Biochemist: The target is bacterial large ribosomal subunit protein uL23: MTTRAASEIVIGPLITERTYQLYTQGRYTFKVSARASKTEIKKALEEQYESQNIEVKKVNTVHMRGKTRRAFRRIGSGTVGKTTDWKKAIVTLGEGQKIEGLFGSV

The starting antibody Fv is: VH: QVQLQQSGAELVKPGASVKISCKASGYTFTKNIMNWVKQRPGKGLEWIGQIVPRRGDANYNGKFKGKATLTADKSSSTAYMQFSSLTSEDSAVYFCARLMKGLARVMEYWGQGTTLTVSS VL: DIQMTQTTSSLSASLGDRVSISCRASQDIDKFLNWYQQKPDGTVKLLIHYANKLQSGVPSRFSGSGFGTDYSLTITNLEQEDIATYFCQQGYLMSVTFGAGTKLEIK

This is the structural model for those sequences.
């Protein structure tokens, strides 16, 4: 079975005021592929942040529906298009761990 | 049992290069991160940098960028640190140290140290 | 860089005593603080990580405490084998710095 690349699974950190508050509490939020499993997300994050030696203990996911757009299908059909679905991954690390550089420096 | 065996003492002239080795055993070399630390006689410890053996990429203390080069040979389970343009300030004991699994910047196992003397 | 200060460079104590070694960070390091023991022969061993988590195989007479900027290593019932230099080390952010060390001697 072909293993998907980490960049195909983890799209990027989800940076909002709410997710920043979770970050200060040790919980990390990522935008990931809609079809990604919790196991794939764990592996991808551990590979992407390998230099920080992280170990993912828990992944919670929330499916996020794509937004409706008219231009996705044939003109004049009345069929509406939809932006790509995705998942929000809320990631818990092992005790005494953190992921640095997610919010960048100014 | 995890062991980190470093190469022997080096006596070199200023301006030369040296390559210090750290051979790992008792664990999967490519699944753990190797760090390097400098200790001058009677002084504290300075972090030099780390290498990710699986990918071969390294992170350096800015003080040592351009001075030290960290590499790893997966086939021999050996990490290397090379210095160039040596000066007397590079005379020190150098340690390799493996990180604790799952924890950044926690150096669980240490090599025995390699003494480098730079003398004219 | 985060500066780590061990104000006491050496301590002298008797067998059986209780000693504490202080370590102060120049900023809040959120308990990302480790303690190492370096024996006179130069060998280095991790004692404690994350301020207070004792490593497997380290005697329970060693303990760590602290938060924020102020940390300490406490050794009770001192034994001859505890003659060593003790270093604190921060692992906060993307840098690593060590204290200058505290040498423990037993009278």
């Amino acid at each position: 079975m072909t293993t998907r690349a980490a960049s195909e699974i983890v799209i990027g950190p989800l940076i909002t005021e709410r997710t920043y508050q979770l970050y200060t509490q040790g919980r990390y939020t990522f935008k990931v592929s809609a079809r990604a499993s919790k196991t794939e997300i764990k592996k991808a994050l551990e590979e992407q942040y390998e230099s920080q030696n992280i170990e993912v203990k828990k992944v919670n996911t929330v499916h996020m529906r794509g937004k409706t757009r008219r231009a996705f299908r044939r003109i004049g059909s009345g069929t509406v298009g939809k932006t790509t679905d995705w998942k929000k991954a809320i990631v818990t690390l092992g005790e005494g761990q953190k992921i640095e550089g997610l919010f960048g420096s100014v | 049992q995890v062991q980190l065996q470093q190469s022997g003492a080096e006596l070199v002239k200023p301006g030369a290069s040296v390559k210090i080795s750290c051979k790992a055993s008792g664990y999967t070399f490519t699944k753990n991160i190797m760090n390097w630390v400098k200790q001058r006689p009677g002084k504290g410890l300075e972090w030099i940098g780390q290498i990710v053996p699986r990918r071969g990429d390294a992170n350096y203390n800015g003080k040592f960028k351009g001075k030290a080069t960290l590499t790893a040979d997966k086939s021999s389970s050996t990490a290397y640190m090379q210095f160039s343009s040596l000066t007397s300030e590079d005379s020190a004991v150098y340690f390799c140290a493996r990180l604790m699994k799952g924890l950044a910047r926690v150096m669980e196992y240490w090599g025995q140290g390699t003494t480098l003397t730079v003398s004219s | 860089d985060i500066q780590m200060t061990q104000t006491t460079s050496s301590l002298s104590a008797s067998l059986g005593d209780r000693v504490s070694i202080s370590c102060r960070a120049s900023q809040d390091i959120d308990k990302f603080l480790n303690w190492y023991q370096q024996k006179p022969d130069g060998t280095v061993k991790l004692l404690i990580h994350y301020a207070n988590k004792l490593q497997s195989g380290v005697p329970s007479r060693f303990s760590g405490s602290g938060f924020g900027t102020d940390y300490s290593l406490t050794i009770t019932n001192l034994e001859q084998e505890d003659i060593a230099t003790y270093f604190c080390q921060q692992g906060y952010l993307m840098s690593v710095t060590f204290g200058a060390g505290t040498k423990l001697e037993i009278k």

How does it sit?

Structural biologist: Across two target stretches, E47 to N53 and E95 to E100. H: and L: mark the antibody's heavy and light chains, each numbered sequentially; unprefixed residues are the target's. CDR-H2 meets the first stretch, the light chain meets the second, and CDR-H3 spans both. All structures and binding effects here are computed and would need experimental confirmation.

Biochemist: H:R54 forms a salt bridge with E50, and L:Y50 rests against G96. Does H:R54Y/L:Y50W improve predicted affinity?

Structural biologist: No, it is far poorer, with no reliable pose. Losing the charge pair or crowding G96 could be responsible.

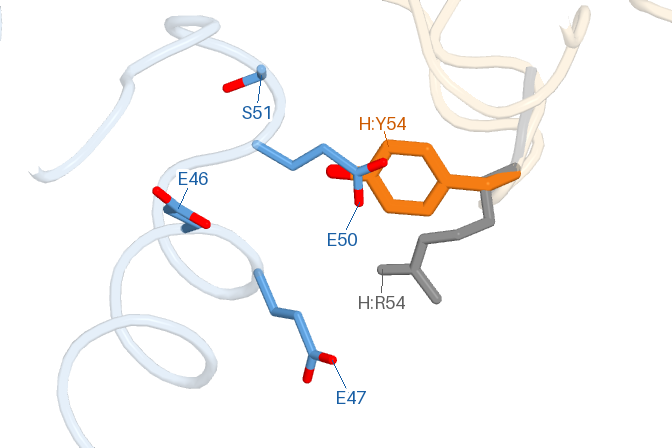
H:R54Y overlaid on the parent's pose near E47 and E50, with the old side chain gray, the new orange and target residues blue. Dashes in these pictures mark polar contacts in a single prediction; the text follows the consensus of the predictions, so the two can differ.

Biochemist: H:L103 touches G96 and Q97, and its backbone bonds to N53. Does H:L103F/L:Y50V hold on more tightly?

Structural biologist: Seemingly not; its predicted grip loosens sharply, and placement is uncertain. Phenylalanine may fit badly, or valine may cover too little of G96.

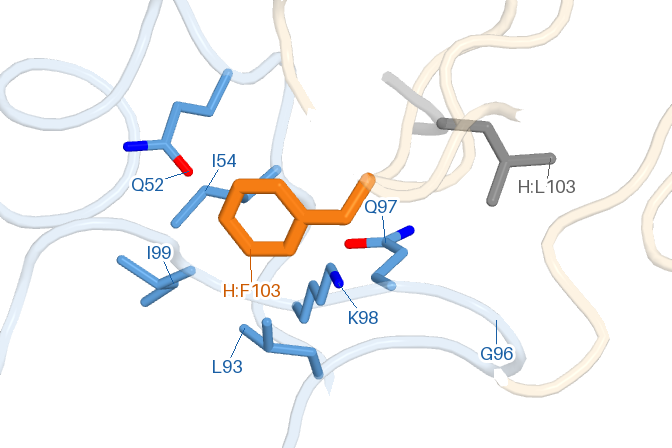
H:L103F overlaid on the parent's pose near G96, Q97 and K98.

Biochemist: H:V52 lies against E50 and S51, and H:L99 against N53. Tell me if H:V52Q/H:L99Q compromises binding.

Structural biologist: Yes, severely, in the prediction. No dependable pose emerges, but these spots may prefer nonpolar packing to flexible amides.

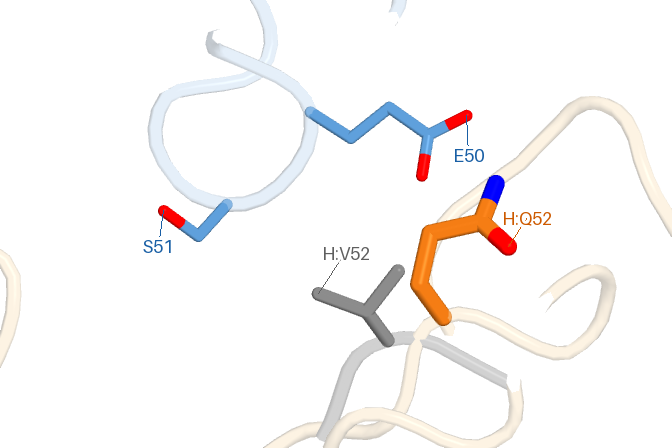
H:V52Q beside E50 and S51.

Biochemist: H:D57 has no stable contact, while H:A104 touches Q52. Does H:D57E/H:A104N give better affinity?

Structural biologist: Yes, better predicted affinity, so this becomes the parent. H:N104 hydrogen-bonds to the backbones of Q52 and K98 and meets Q97, while H:E57 only grazes S51. Linking both stretches may help, though neither swap is isolated.

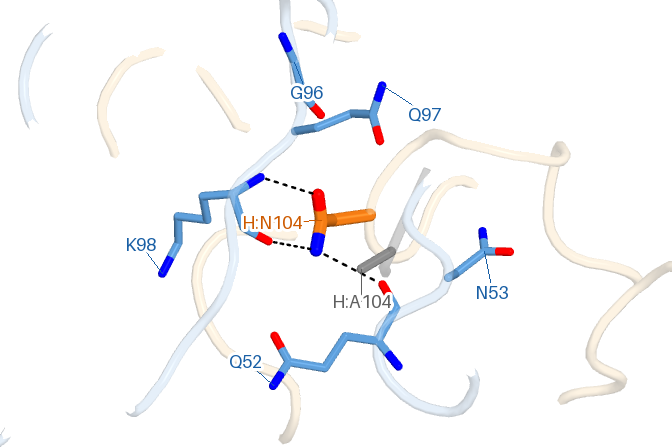
H:A104N among Q52, Q97 and K98.

Biochemist: H:K101 brushes N53 and E55, and L:Y50 now covers E95 and G96. Is H:K101N/L:Y50D a tighter binder?

Structural biologist: Seemingly not; it is predicted to be much weaker, without a trustworthy pose. Both swaps shift charge negative near target glutamates, which probably hurts.

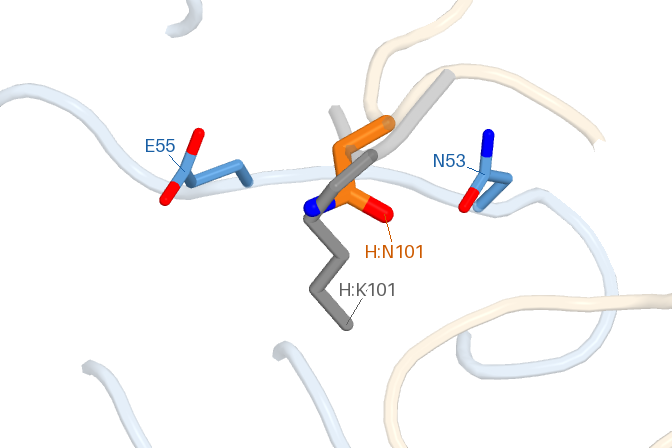
H:K101N overlaid on the parent's pose near N53 and E55.

Biochemist: H:N59 grazes S51; H:L103 still contacts N53 and G96. Does H:N59T/H:L103K compromise binding?

Structural biologist: It doesn't; predicted binding strengthens, and both swaps carry forward. H:K103 keeps the backbone bond to N53 and reaches E95's backbone, while H:T59 makes no lasting contact. Lysine's length and charge plausibly suit this acidic neighborhood.

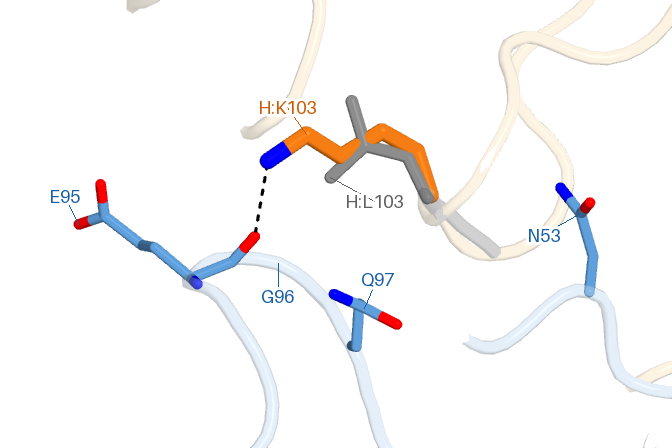
H:L103K near N53, E95 and G96.

Biochemist: H:M100 bonds through its backbone to N53, as L:Y92 does to K98, which it also leans on. Does H:M100K/L:Y92F raise affinity?

Structural biologist: No, predicted affinity is about equal, so the parent stays. H:K100 keeps the bond, and L:F92 keeps only the packing. Neither the methionine side chain nor the hydroxyl seems essential.

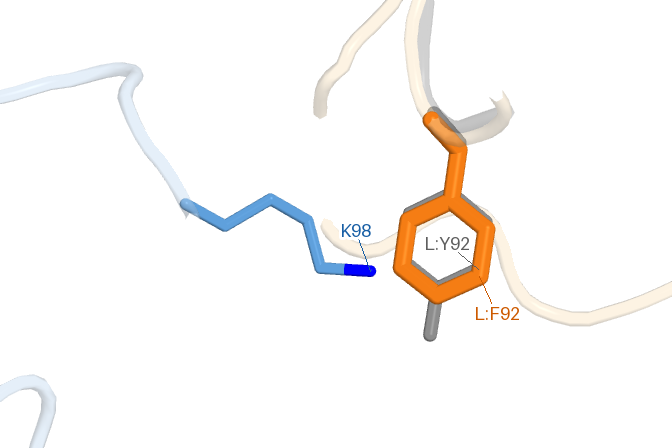
L:Y92F beside K98.

Biochemist: H:R54 pairs with E50, H:N104 contacts G96 through K98, and H:R105 skims S51 and Q52. Does H:R54S/H:N104E/H:R105T grip more tightly?

Structural biologist: Seemingly not; the modelled grip is far looser and the pose unresolved. Removing two arginines and adding an acid probably suits this glutamate-rich site poorly.

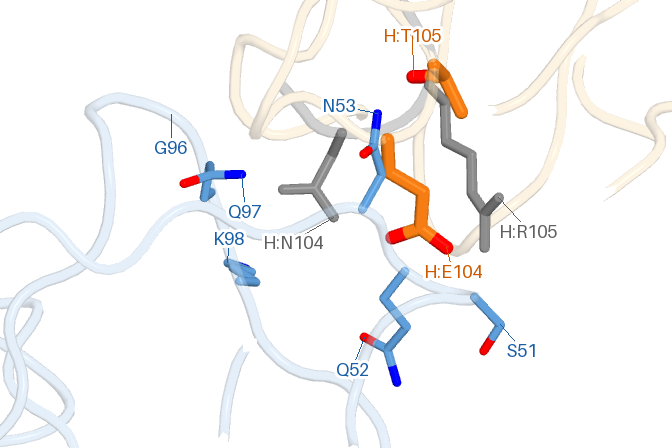
H:N104E/H:R105T near Q52, Q97 and K98.

Biochemist: Take the E50 salt bridge and the ring over E95 and G96 again. Tell me if H:R54F/L:Y50F compromises binding.

Structural biologist: Yes, predicted binding suffers. L:F50 preserves the packing, but H:F54 hardly reaches E50, and H:N104 loses a backbone bond to G96. The missing salt bridge is the likelier cause.

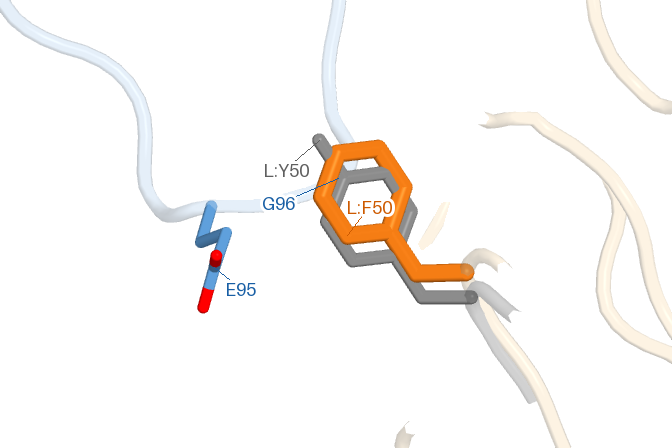
L:Y50F against E95 and G96.

Biochemist: H:N104 bonds to G96 and K98 and touches Q97; L:L93 just brushes E100. Does H:N104A/L:L93G improve affinity?

Structural biologist: No, computed affinity is about equal. H:A104 retains only the backbone bond to G96, and L:G93 has no steady partner. The asparagine may matter less than its contacts suggest.

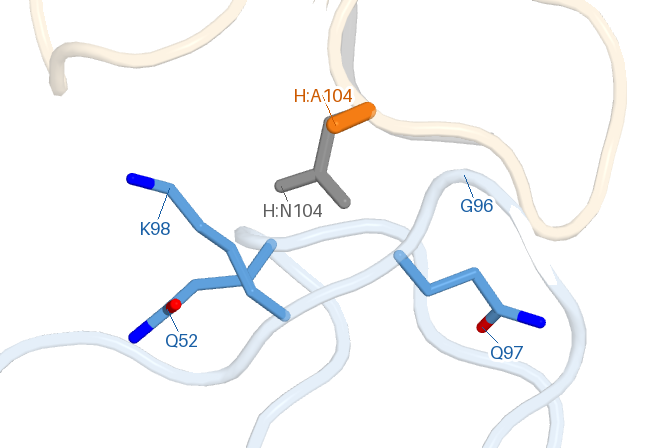
H:N104A near G96, Q97 and K98.

Biochemist: L:Y50 covers E95 and G96, L:G91 has no regular contact, and L:Y92 meets K98. Does L:Y50F/L:G91Y/L:Y92D hold on more tightly?

Structural biologist: Seemingly yes, by prediction, making it the new parent. L:F50 packs as before, L:Y91 hydrogen-bonds to G96's backbone, and L:D92 forms a salt bridge with K98, despite nearby E100. CDR-H3 also rearranges its backbone bonds around N53. The new polar contacts may explain the gain, but the three swaps share the credit.

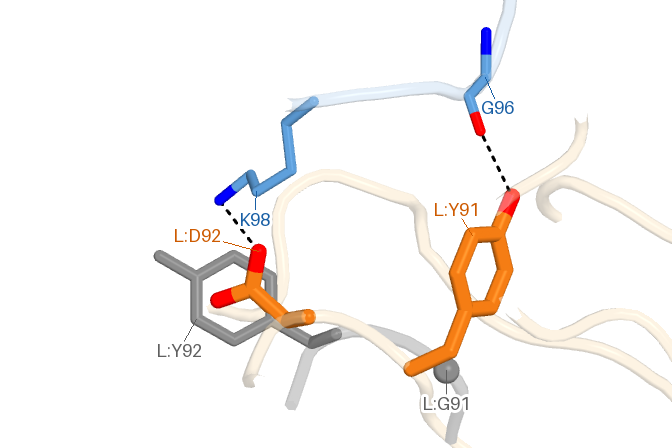
L:G91Y/L:Y92D beside G96 and K98.

Biochemist: H:L99 rests on N53, and H:G102's backbone bonds to N53 and Q97. Does H:L99F/H:G102V compromise binding?

Structural biologist: Yes, heavily, in the model. H:F99 still meets N53, but H:V102 touches E55 and loses both bonds. Branched valine may distort the loop.

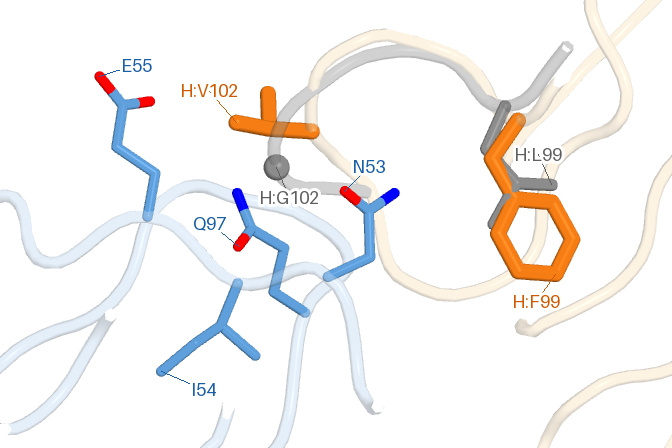
H:L99F/H:G102V near N53, E55 and Q97.

Biochemist: Besides that glycine, L:F32 covers G96 through K98, and L:Y91 bonds to G96. Does H:G102M/L:F32R/L:Y91M give better affinity?

Structural biologist: No, expected affinity is about equal. H:M102 keeps both bonds and adds packing on E46, I54 and E55. L:R32 bonds to G96's backbone but sits near positive K98, and L:M91 disengages. H:R54 loses a salt bridge the parent makes to E47, and H:K103 releases E95. Gains and losses may cancel.

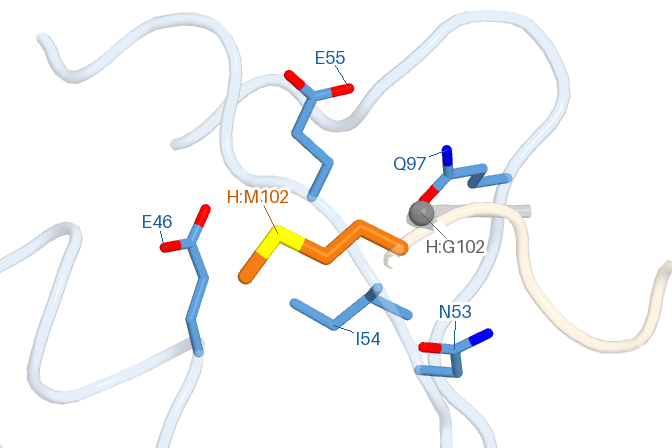
H:G102M near E46, I54 and E55.

Biochemist: H:G102 links N53 and Q97, while H:R105 grazes S51. Is H:G102L/H:R105H tighter?

Structural biologist: Seemingly not; the predicted grip loosens greatly. H:L102 keeps its bonds and touches I54 and E55, H:H105 has no stable contact, and those E47 and E95 links vanish again. The previous candidate tolerated both losses, so contacts don't fully explain this.

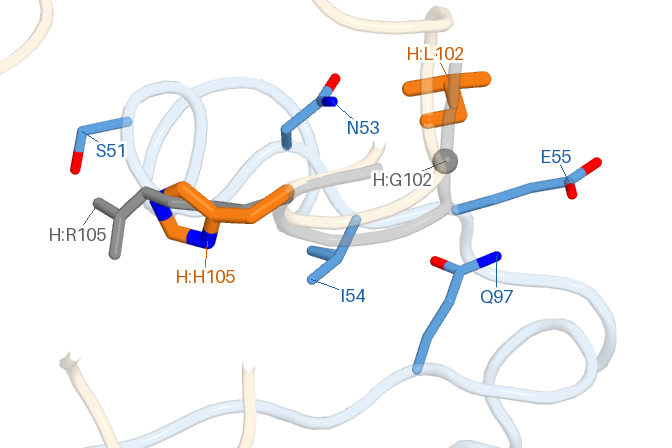
H:G102L/H:R105H near S51, I54 and E55.

Biochemist: H:L99 and H:G102 both contact N53. Tell me if H:L99R/H:G102Q compromises binding.

Structural biologist: Yes, predicted binding falls steeply, with no credible pose. Two long polar side chains may be hard to accommodate around N53.

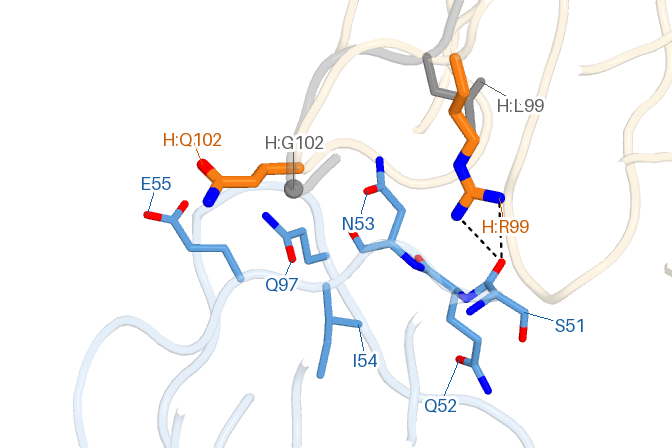
H:L99R/H:G102Q around N53 and Q97.

Biochemist: H:N104 bonds to Q52, N53 and K98, and L:K53 pairs with E95. Does H:N104L/L:K53R improve affinity?

Structural biologist: No, predicted affinity is poorer. L:R53 keeps the salt bridge, but H:L104 cannot bond to Q52 or K98, and L:Y91 loses G96. Since alanine was tolerated earlier, leucine's bulk may be the trouble.

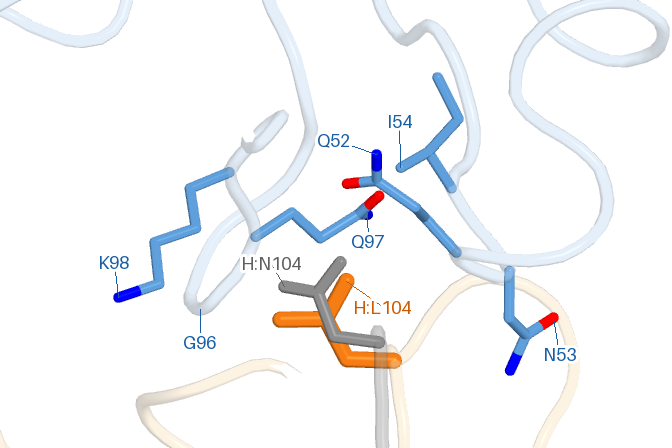
H:N104L among Q52, Q97 and K98.

Biochemist: H:G102 bonds to N53 and Q97, and H:K103 to N53 and E95. Does H:G102Y/H:K103L hold on more tightly?

Structural biologist: Seemingly not; the computed grip is much looser. H:Y102 adds packing on E55, H:L103 trades E95 for Q97, and H:N104 loses its bonds to Q52 and N53. The loop may be pushed out of position.

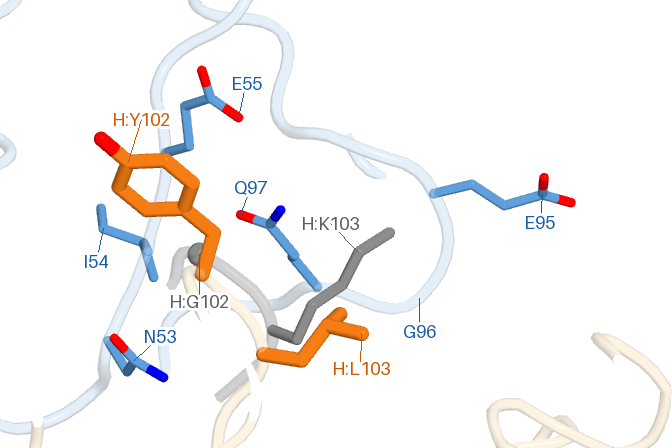
H:G102Y/H:K103L near N53, E55 and E95.

Biochemist: H:I33 touches S51 and N53, H:R54 pairs with E47 and E50, and L:F32 covers G96 through K98. Does H:I33S/H:R54D/L:F32Y compromise binding?

Structural biologist: Yes, it is predicted to be far weaker, and no pose is convincing. Aspartate facing two glutamates probably repels them, and serine offers less packing.

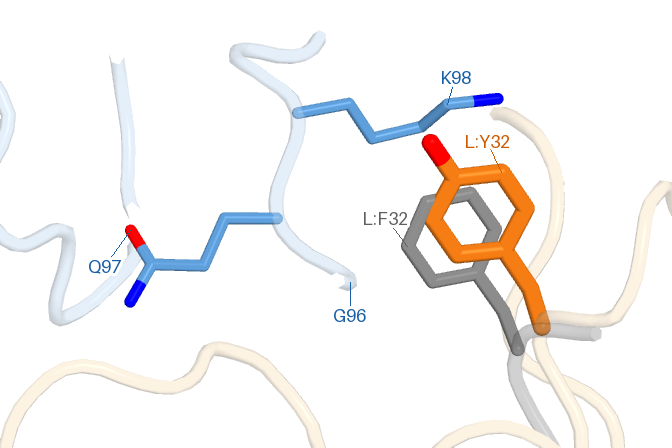
L:F32Y beside G96, Q97 and K98.

Biochemist: Which design comes out best?

Structural biologist: The one carrying H:D57E/H:N59T/H:L103K/H:A104N/L:Y50F/L:G91Y/L:Y92D. It is predicted to bind far better than the start, with moderate confidence in its interface.

Its sequence is: VH: QVQLQQSGAELVKPGASVKISCKASGYTFTKNIMNWVKQRPGKGLEWIGQIVPRRGEATYNGKFKGKATLTADKSSSTAYMQFSSLTSEDSAVYFCARLMKGKNRVMEYWGQGTTLTVSS VL: DIQMTQTTSSLSASLGDRVSISCRASQDIDKFLNWYQQKPDGTVKLLIHFANKLQSGVPSRFSGSGFGTDYSLTITNLEQEDIATYFCQQYDLMSVTFGAGTKLEIK

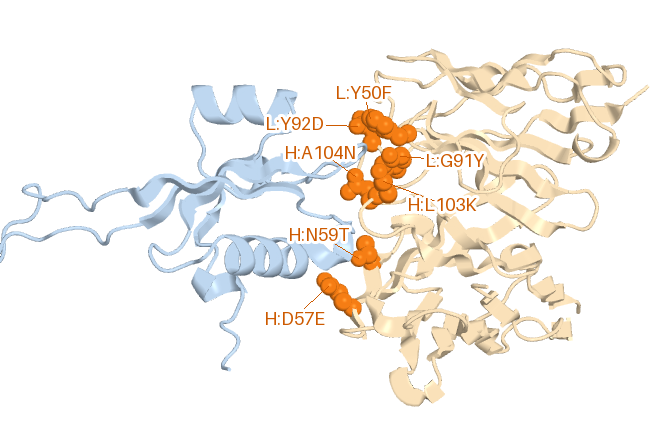
The final complex, with the target pale blue, the binder pale orange and changed side chains as orange spheres.

Biochemist: So what does this target want?

Structural biologist: The predictions favor matched charges: H:R54 and H:R55 at E47 and E50, L:K53 at E95, and L:D92 at K98. They favor nonpolar packing from H:I33, H:V52 and H:L99 along E50 to N53, and rings at L:F32 and L:F50 over the loop around G96. CDR-H3 should keep its backbone bonds to N53, with H:G102 and a compact residue such as H:N104, while H:K103 and L:Y91 reach the backbones of E95 and G96.

Avoid replacing H:R54 or H:L99, or putting acids against the glutamates. Enlarging H:G102 is risky, as only the methionine candidate held level. Because swaps always came in groups, these single-position preferences remain inferences.